The target is the Spo0A C-terminal domain-containing sporulation initiation protein from Desulfosporosinus.

Target sequence: MEKLDQFDLEVINALRELEIPVHLRGYEYIKTTMKVIKSNPKAIQRVIKLYETIAEMEDTTPSRVERGIRHALESAESDFLTQKKVLGTDRKLTNSEFLATLAEVVRVKLAGVA

Starting binder, an 80-residue minibinder: HMSPAEYFKGNAEDLEKFVEKQDDEEMLEWALSFAEERMKQVKEAMKKSSGKERKELEEIYKKFEDVYKEAEEKLKKIRQ

All structures and binding outcomes here are computed predictions, and none has been measured in an experiment.

What happens when the binder changes from F to L at position 34? The swap is predicted to weaken binding greatly. F34, in the binder's second helix, packs on the target's V47 and I48, whereas the variant has no reliable pose. Leucine is also hydrophobic, so this patch probably needs the breadth of an aromatic ring.

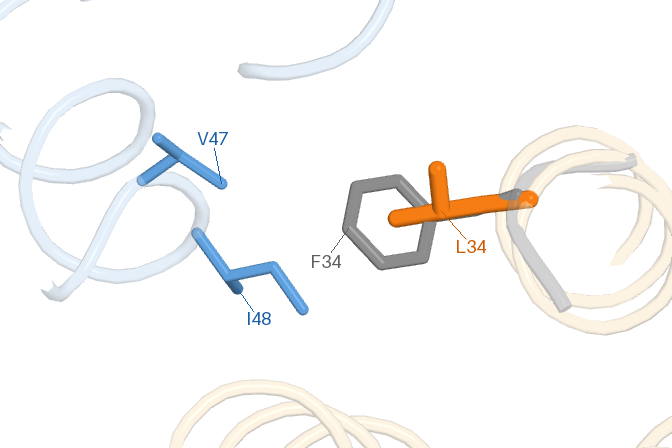
F to L at position 34, overlaid on the earlier pose near V47 and I48, with the old side chain gray, the new one orange and target residues blue. The close-ups each come from a single predicted structure, whose polar contacts are dashed; a bond that most other predictions lack is treated as absent in the text.

How does the binder fare with N to S at position 11, W to E at 30 and F to Y at 34? This is computed to be highly unfavorable, with no dependable pose. The binder's N11 only grazes the target, but W30 lies against the target's Y51, P62, S63 and E66 and hydrogen-bonds to E66. Glutamate there would remove a ring and bring like charges together, though no swap is tested alone.

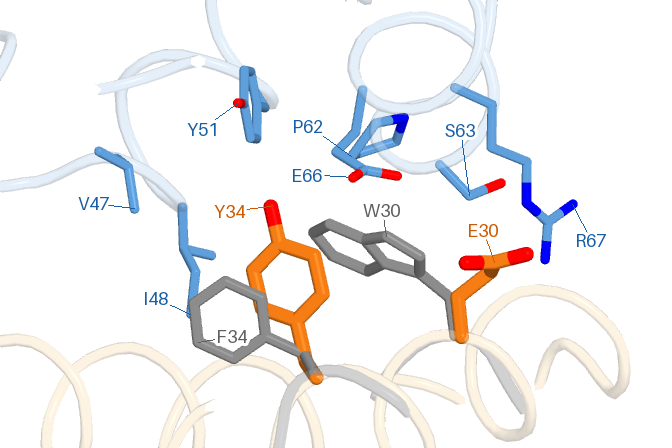
W to E at 30 and F to Y at 34, overlaid near the target's V47, I48, Y51 and E66.

What about E to W at position 26, W to V at 30 and F to G at 34? Binding is predicted to weaken sharply, and the pose becomes uncertain. The binder's E26 had hydrogen-bonded to the target's S63 and formed salt bridges with R64 and R67. Those go along with the rings at 30 and 34, whose loss plausibly hollows out the interface.

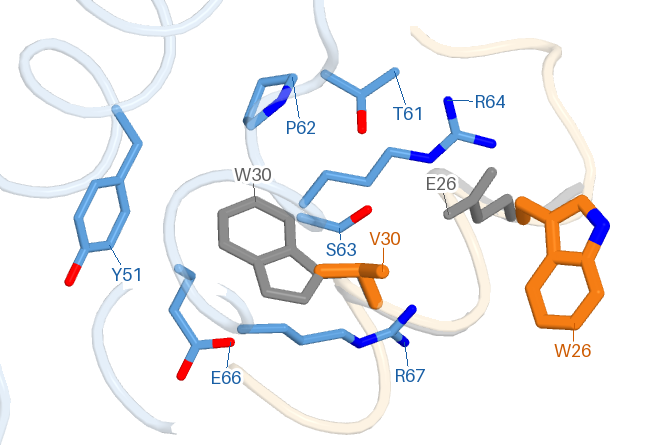
E to W at 26 and W to V at 30, overlaid near the target's Y51, S63, R64 and R67.

Suppose the swaps are L to V at position 15, F to Y at 18 and E to M at 26? The variant is computed to be very unfavorable and lacks a credible pose. L15 and F18, in the binder's first helix, both rest on the target's I48. A shorter side chain and an added hydroxyl may spoil that hydrophobic fit, but their effects cannot be separated from the swap at 26.

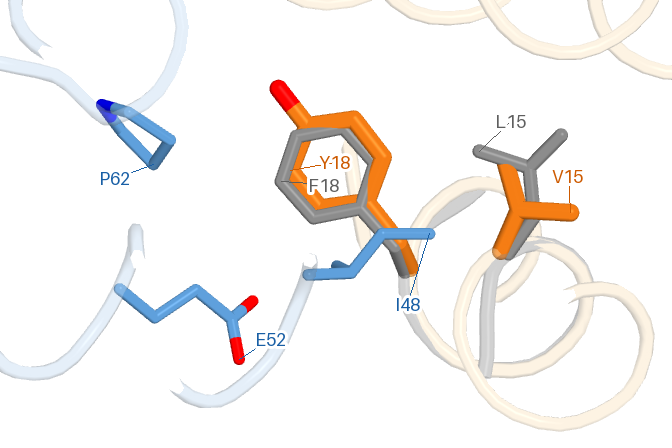
L to V at 15 and F to Y at 18, overlaid near the target's I48, E52 and P62.

What follows from L to M at position 15, E to Y at 26 and M to S at 27? Predicted binding is about unchanged, and the starting binder remains the working design. M15 still covers the target's I48, and Y26 trades salt bridges for packing on R67. S27 merely brushes S63, where methionine lay against T61, P62 and S63, and the binder's W30 loses its hydrogen bond to E66. These polar contacts appear dispensable in this combination.

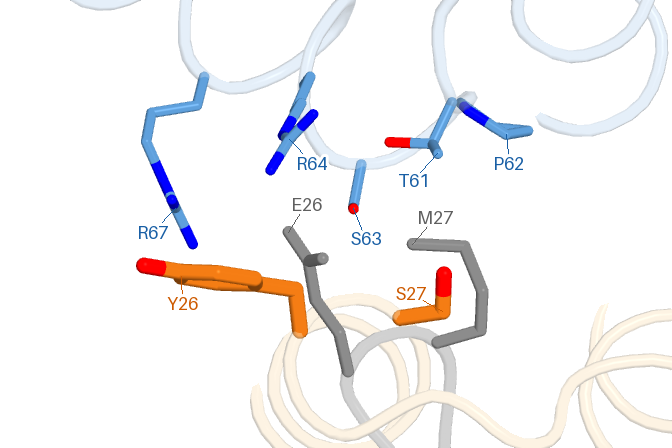
E to Y at 26 and M to S at 27, near the target's T61, P62, S63, R64 and R67.

And L to K at position 15 alone? This swap is predicted to weaken binding severely, leaving no trustworthy pose. Lysine would put a charge against the target's hydrophobic I48, near its positive K49. Since methionine was tolerated, the position seems to need a nonpolar side chain.

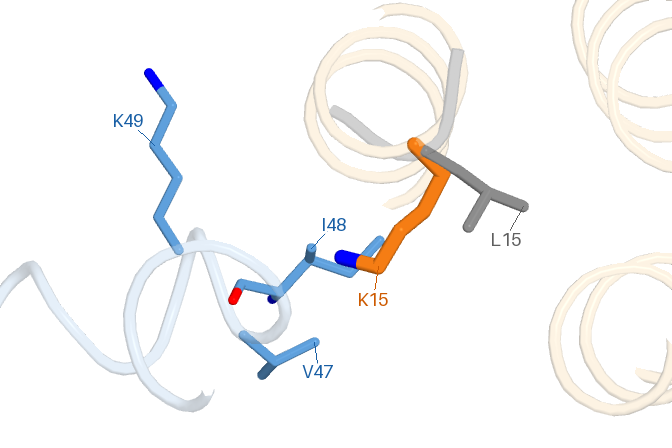
L to K at 15, overlaid near the target's V47, I48 and K49.

What do D to Y at position 14, F to Y at 18 and R to H at 38 do together? They are computed to be strongly unfavorable, with no settled pose. The binder's D14 had formed a salt bridge with the target's R46 and packed on I48 and K49, while R38 only skimmed V47 and S96. Losing the acid or adding a hydroxyl beside I48 could each be responsible.

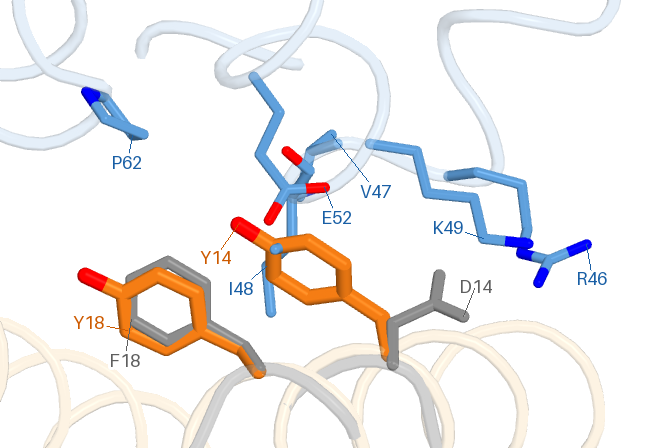
D to Y at 14 and F to Y at 18, overlaid near the target's R46, I48, K49 and P62.

How does M to I at position 2 turn out? It is predicted to strengthen binding, and the variant becomes the working design. This binder loop residue packs on the target's Q45 before and after, while the binder's M27 slips off S63. The contacts do not explain the gain.

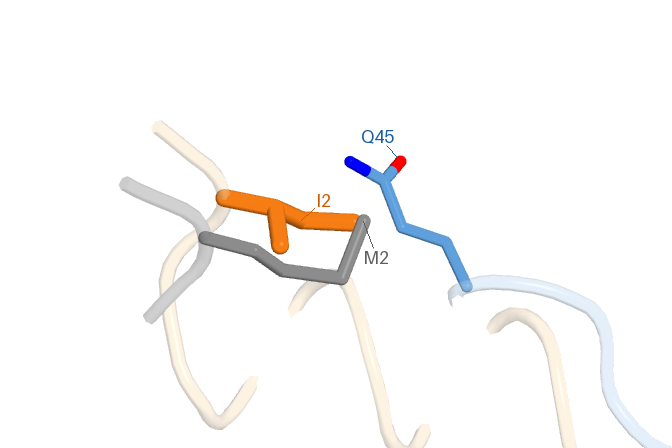
M to I at 2, beside the target's Q45.

With I2 in place, what comes of Y to A at position 7 and D to S at 14? Binding is predicted to weaken greatly, and no pose is convincing. The binder's Y7 had packed on the target's Q45, and D14 had paired with K49 as well as R46. The smaller replacements probably leave the first helix with too little grip.

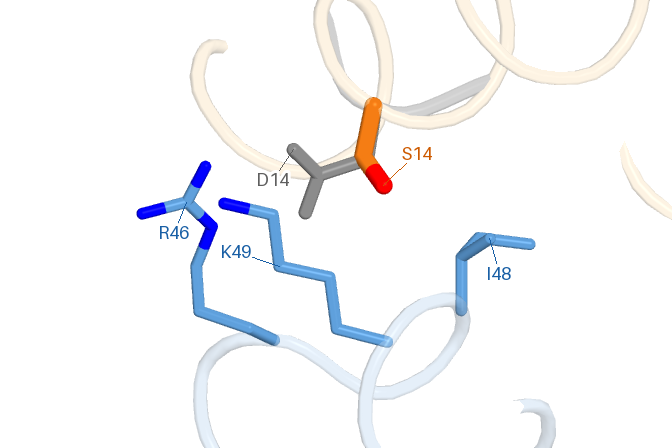
D to S at 14, overlaid near the target's R46, I48 and K49.

What is the effect of W to F at position 30, S to R at 33 and E to R at 44? The set is computed to be favorable, and all three swaps enter the working design. F30 gives up the target's P62 and the hydrogen bond to E66, but reaches I48 and still packs on Y51, S63 and E66. Unlike serine, R33 meets the target, forming a salt bridge with E66 despite the nearby positive R67 and R70. Position 44 makes no steady contact either way.

Elsewhere, the binder's N11 gains a hydrogen bond to the backbone of the target's Q45, its E26 packs on S63 and its E37 on T94. The helices may be seating better, though no single swap can take the credit.

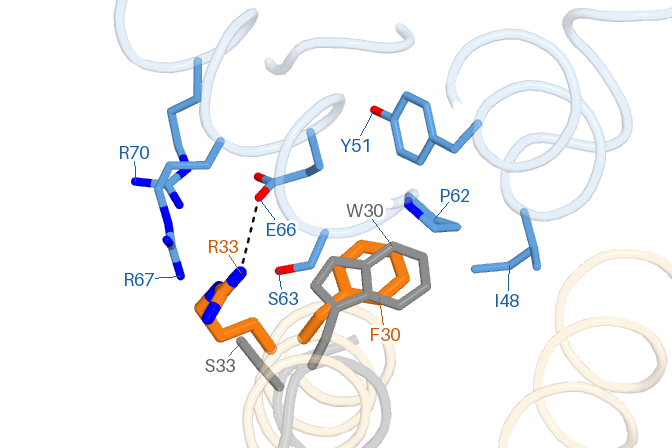
W to F at 30 and S to R at 33, near the target's I48, Y51, E66, R67 and R70.

Where do Y to F at position 7 and E to Y at 26 lead? They are predicted to weaken binding by a wide margin. F7 still packs on the target's Q45, and Y26 exchanges its salt bridges for packing on S63 and R67 and a hydrogen bond to E66. The binder also loses contacts from D14 to K49, M27 to T61 and F30 to S63. Y26 was tolerated earlier, so its new neighbors or the missing hydroxyl at 7 may matter.

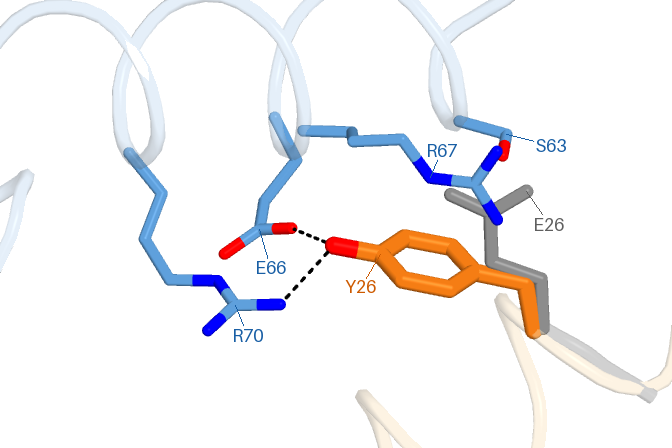
E to Y at 26, with the old binder overlaid on the new pose, near the target's S63, E66, R67 and R70.

How do E to Q at position 26, F to Y at 34 and Q to M at 41 compare with the working design? The combination is computed to be unfavorable. Q26 loses the salt bridges and hardly reaches the target's S63, while Y34 still sits on V47 and I48. M41 packs on E97, which glutamine only grazed. The lost charge or a hydroxyl near the hydrophobic patch might account for the decline.

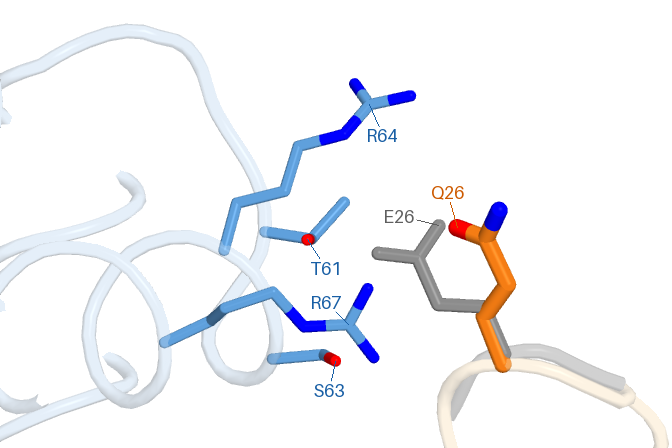
E to Q at 26, near the target's T61, S63, R64 and R67.

What if the binder takes D to Q at position 14, E to I at 26 and F to W at 34? A large weakening of binding is predicted, with no reliable pose. The acids facing the target's R46, K49, R64 and R67 disappear as the ring on V47 and I48 grows, so the cause cannot be pinned on one swap.

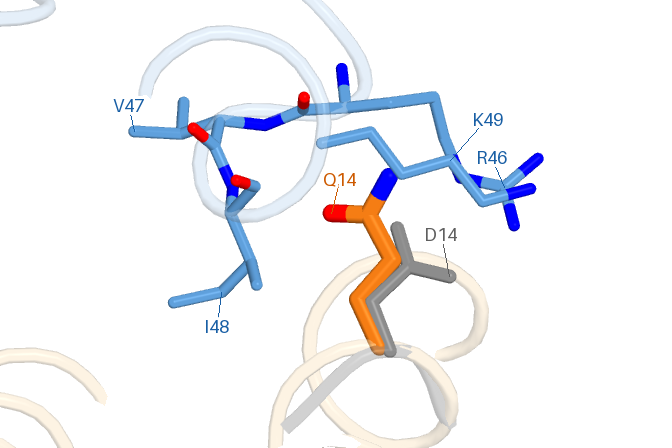
D to Q at 14, overlaid near the target's R46, I48 and K49.

What about pairing F to N at position 18 with E to W at 26? This is computed to be very unfavorable, and the pose is again uncertain. The binder's F18 had covered the target's I48 and P62, which small, polar asparagine is unlikely to do. Tryptophan at 26 also removes salt bridges and adds bulk.

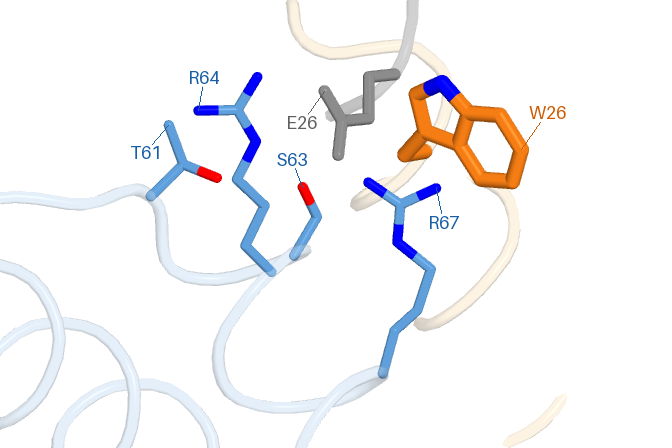
E to W at 26, near the target's T61, S63, R64 and R67.

How does the binder respond to I to L at position 2, D to E at 14 and E to K at 26? Binding is predicted to weaken sharply, without a dependable pose. K26 would face the target's positive R64 and R67, making repulsion a likely contributor. The longer acid at 14 and the reshaped side chain beside Q45 could also play a part.

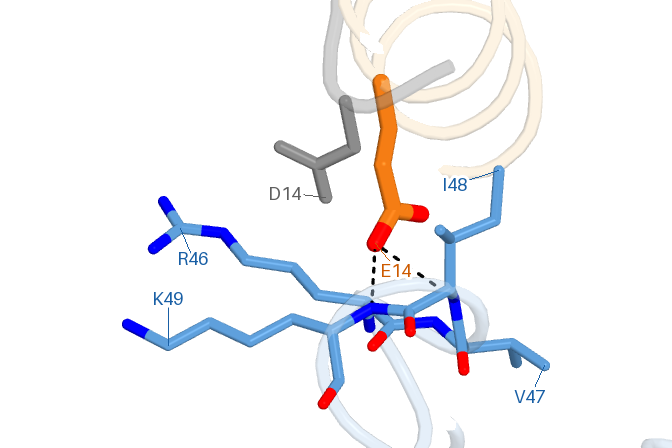
D to E at 14, near the target's R46, I48 and K49.

What does E to A at position 26 do by itself? Predicted binding stays about level, and the working design keeps E26. Alanine gives up the salt bridges to the target's R64 and R67 and scarcely meets S63, and the binder's D14 loses its pairing with K49. The bridges at 26 therefore seem to add little, so their loss alone is a poor explanation for earlier declines.

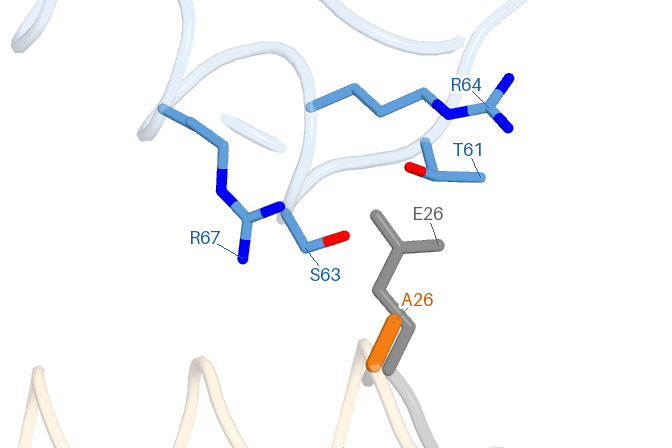
E to A at 26, near the target's T61, S63, R64 and R67.

What results from F to W at position 34 and Q to M at 41? The pair is predicted to strengthen binding greatly and joins the working design. W34 keeps the contact with the target's V47 and I48, and M41 packs on T94 and E97, which glutamine only brushed. The binder's D14 loses its packing on I48 and its salt bridge to K49. Broader nonpolar coverage plausibly outweighs this, but neither swap is isolated, and each also appeared in an unfavorable variant.

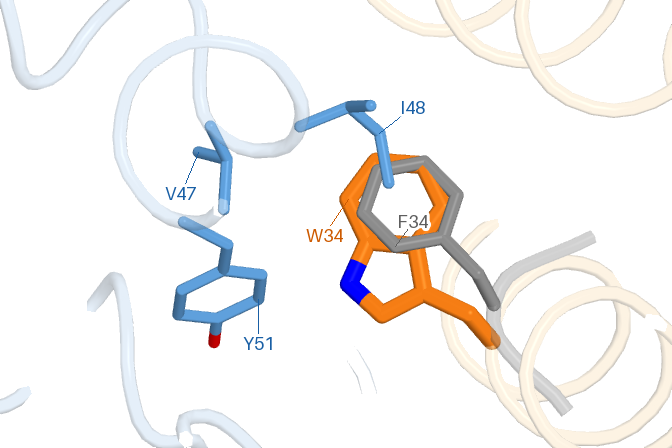
F to W at 34, near the target's V47, I48 and Y51.

This variant is the best overall, with a confidently modelled interface and far stronger predicted binding than the start. It carries I2, F30, R33, W34, M41 and R44.

Final sequence: HISPAEYFKGNAEDLEKFVEKQDDEEMLEFALRWAEERMKMVKRAMKKSSGKERKELEEIYKKFEDVYKEAEEKLKKIRQ

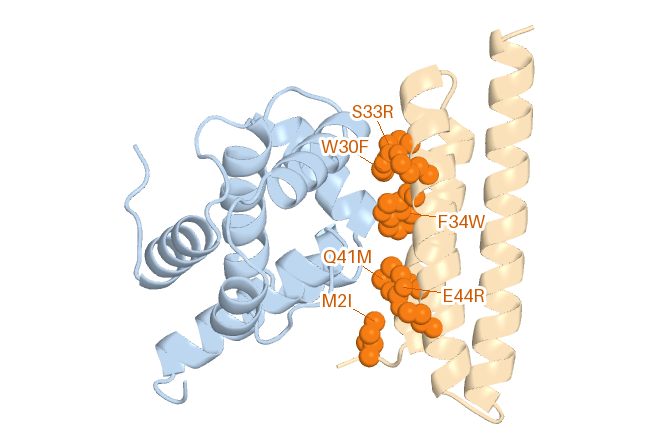
The final complex, with the target pale blue, the binder pale orange and the changed side chains as orange spheres.

What does this target want from a binder? The predictions favor hydrophobic cover around its V47 and I48: leucine or methionine at binder position 15, phenylalanine at 18 and 30, and a large aromatic at 34, best seen as tryptophan together with M41 on the target's T94 and E97. They also favor I2 and Y7 against the target's Q45, and aspartate at 14 facing R46, although 7 and 14 were only changed alongside other positions. In the final model, the binder's R33 pairs with the target's E66, its R44 pairs with E97, and its R38 hydrogen-bonds to S96, while position 26 appears able to do without its acid.

The predictions argue most directly against lysine at 15 and leucine at 34. With less certainty, they also disfavor polar replacements at 18, a small or acidic residue at 30, and a positive charge at 26.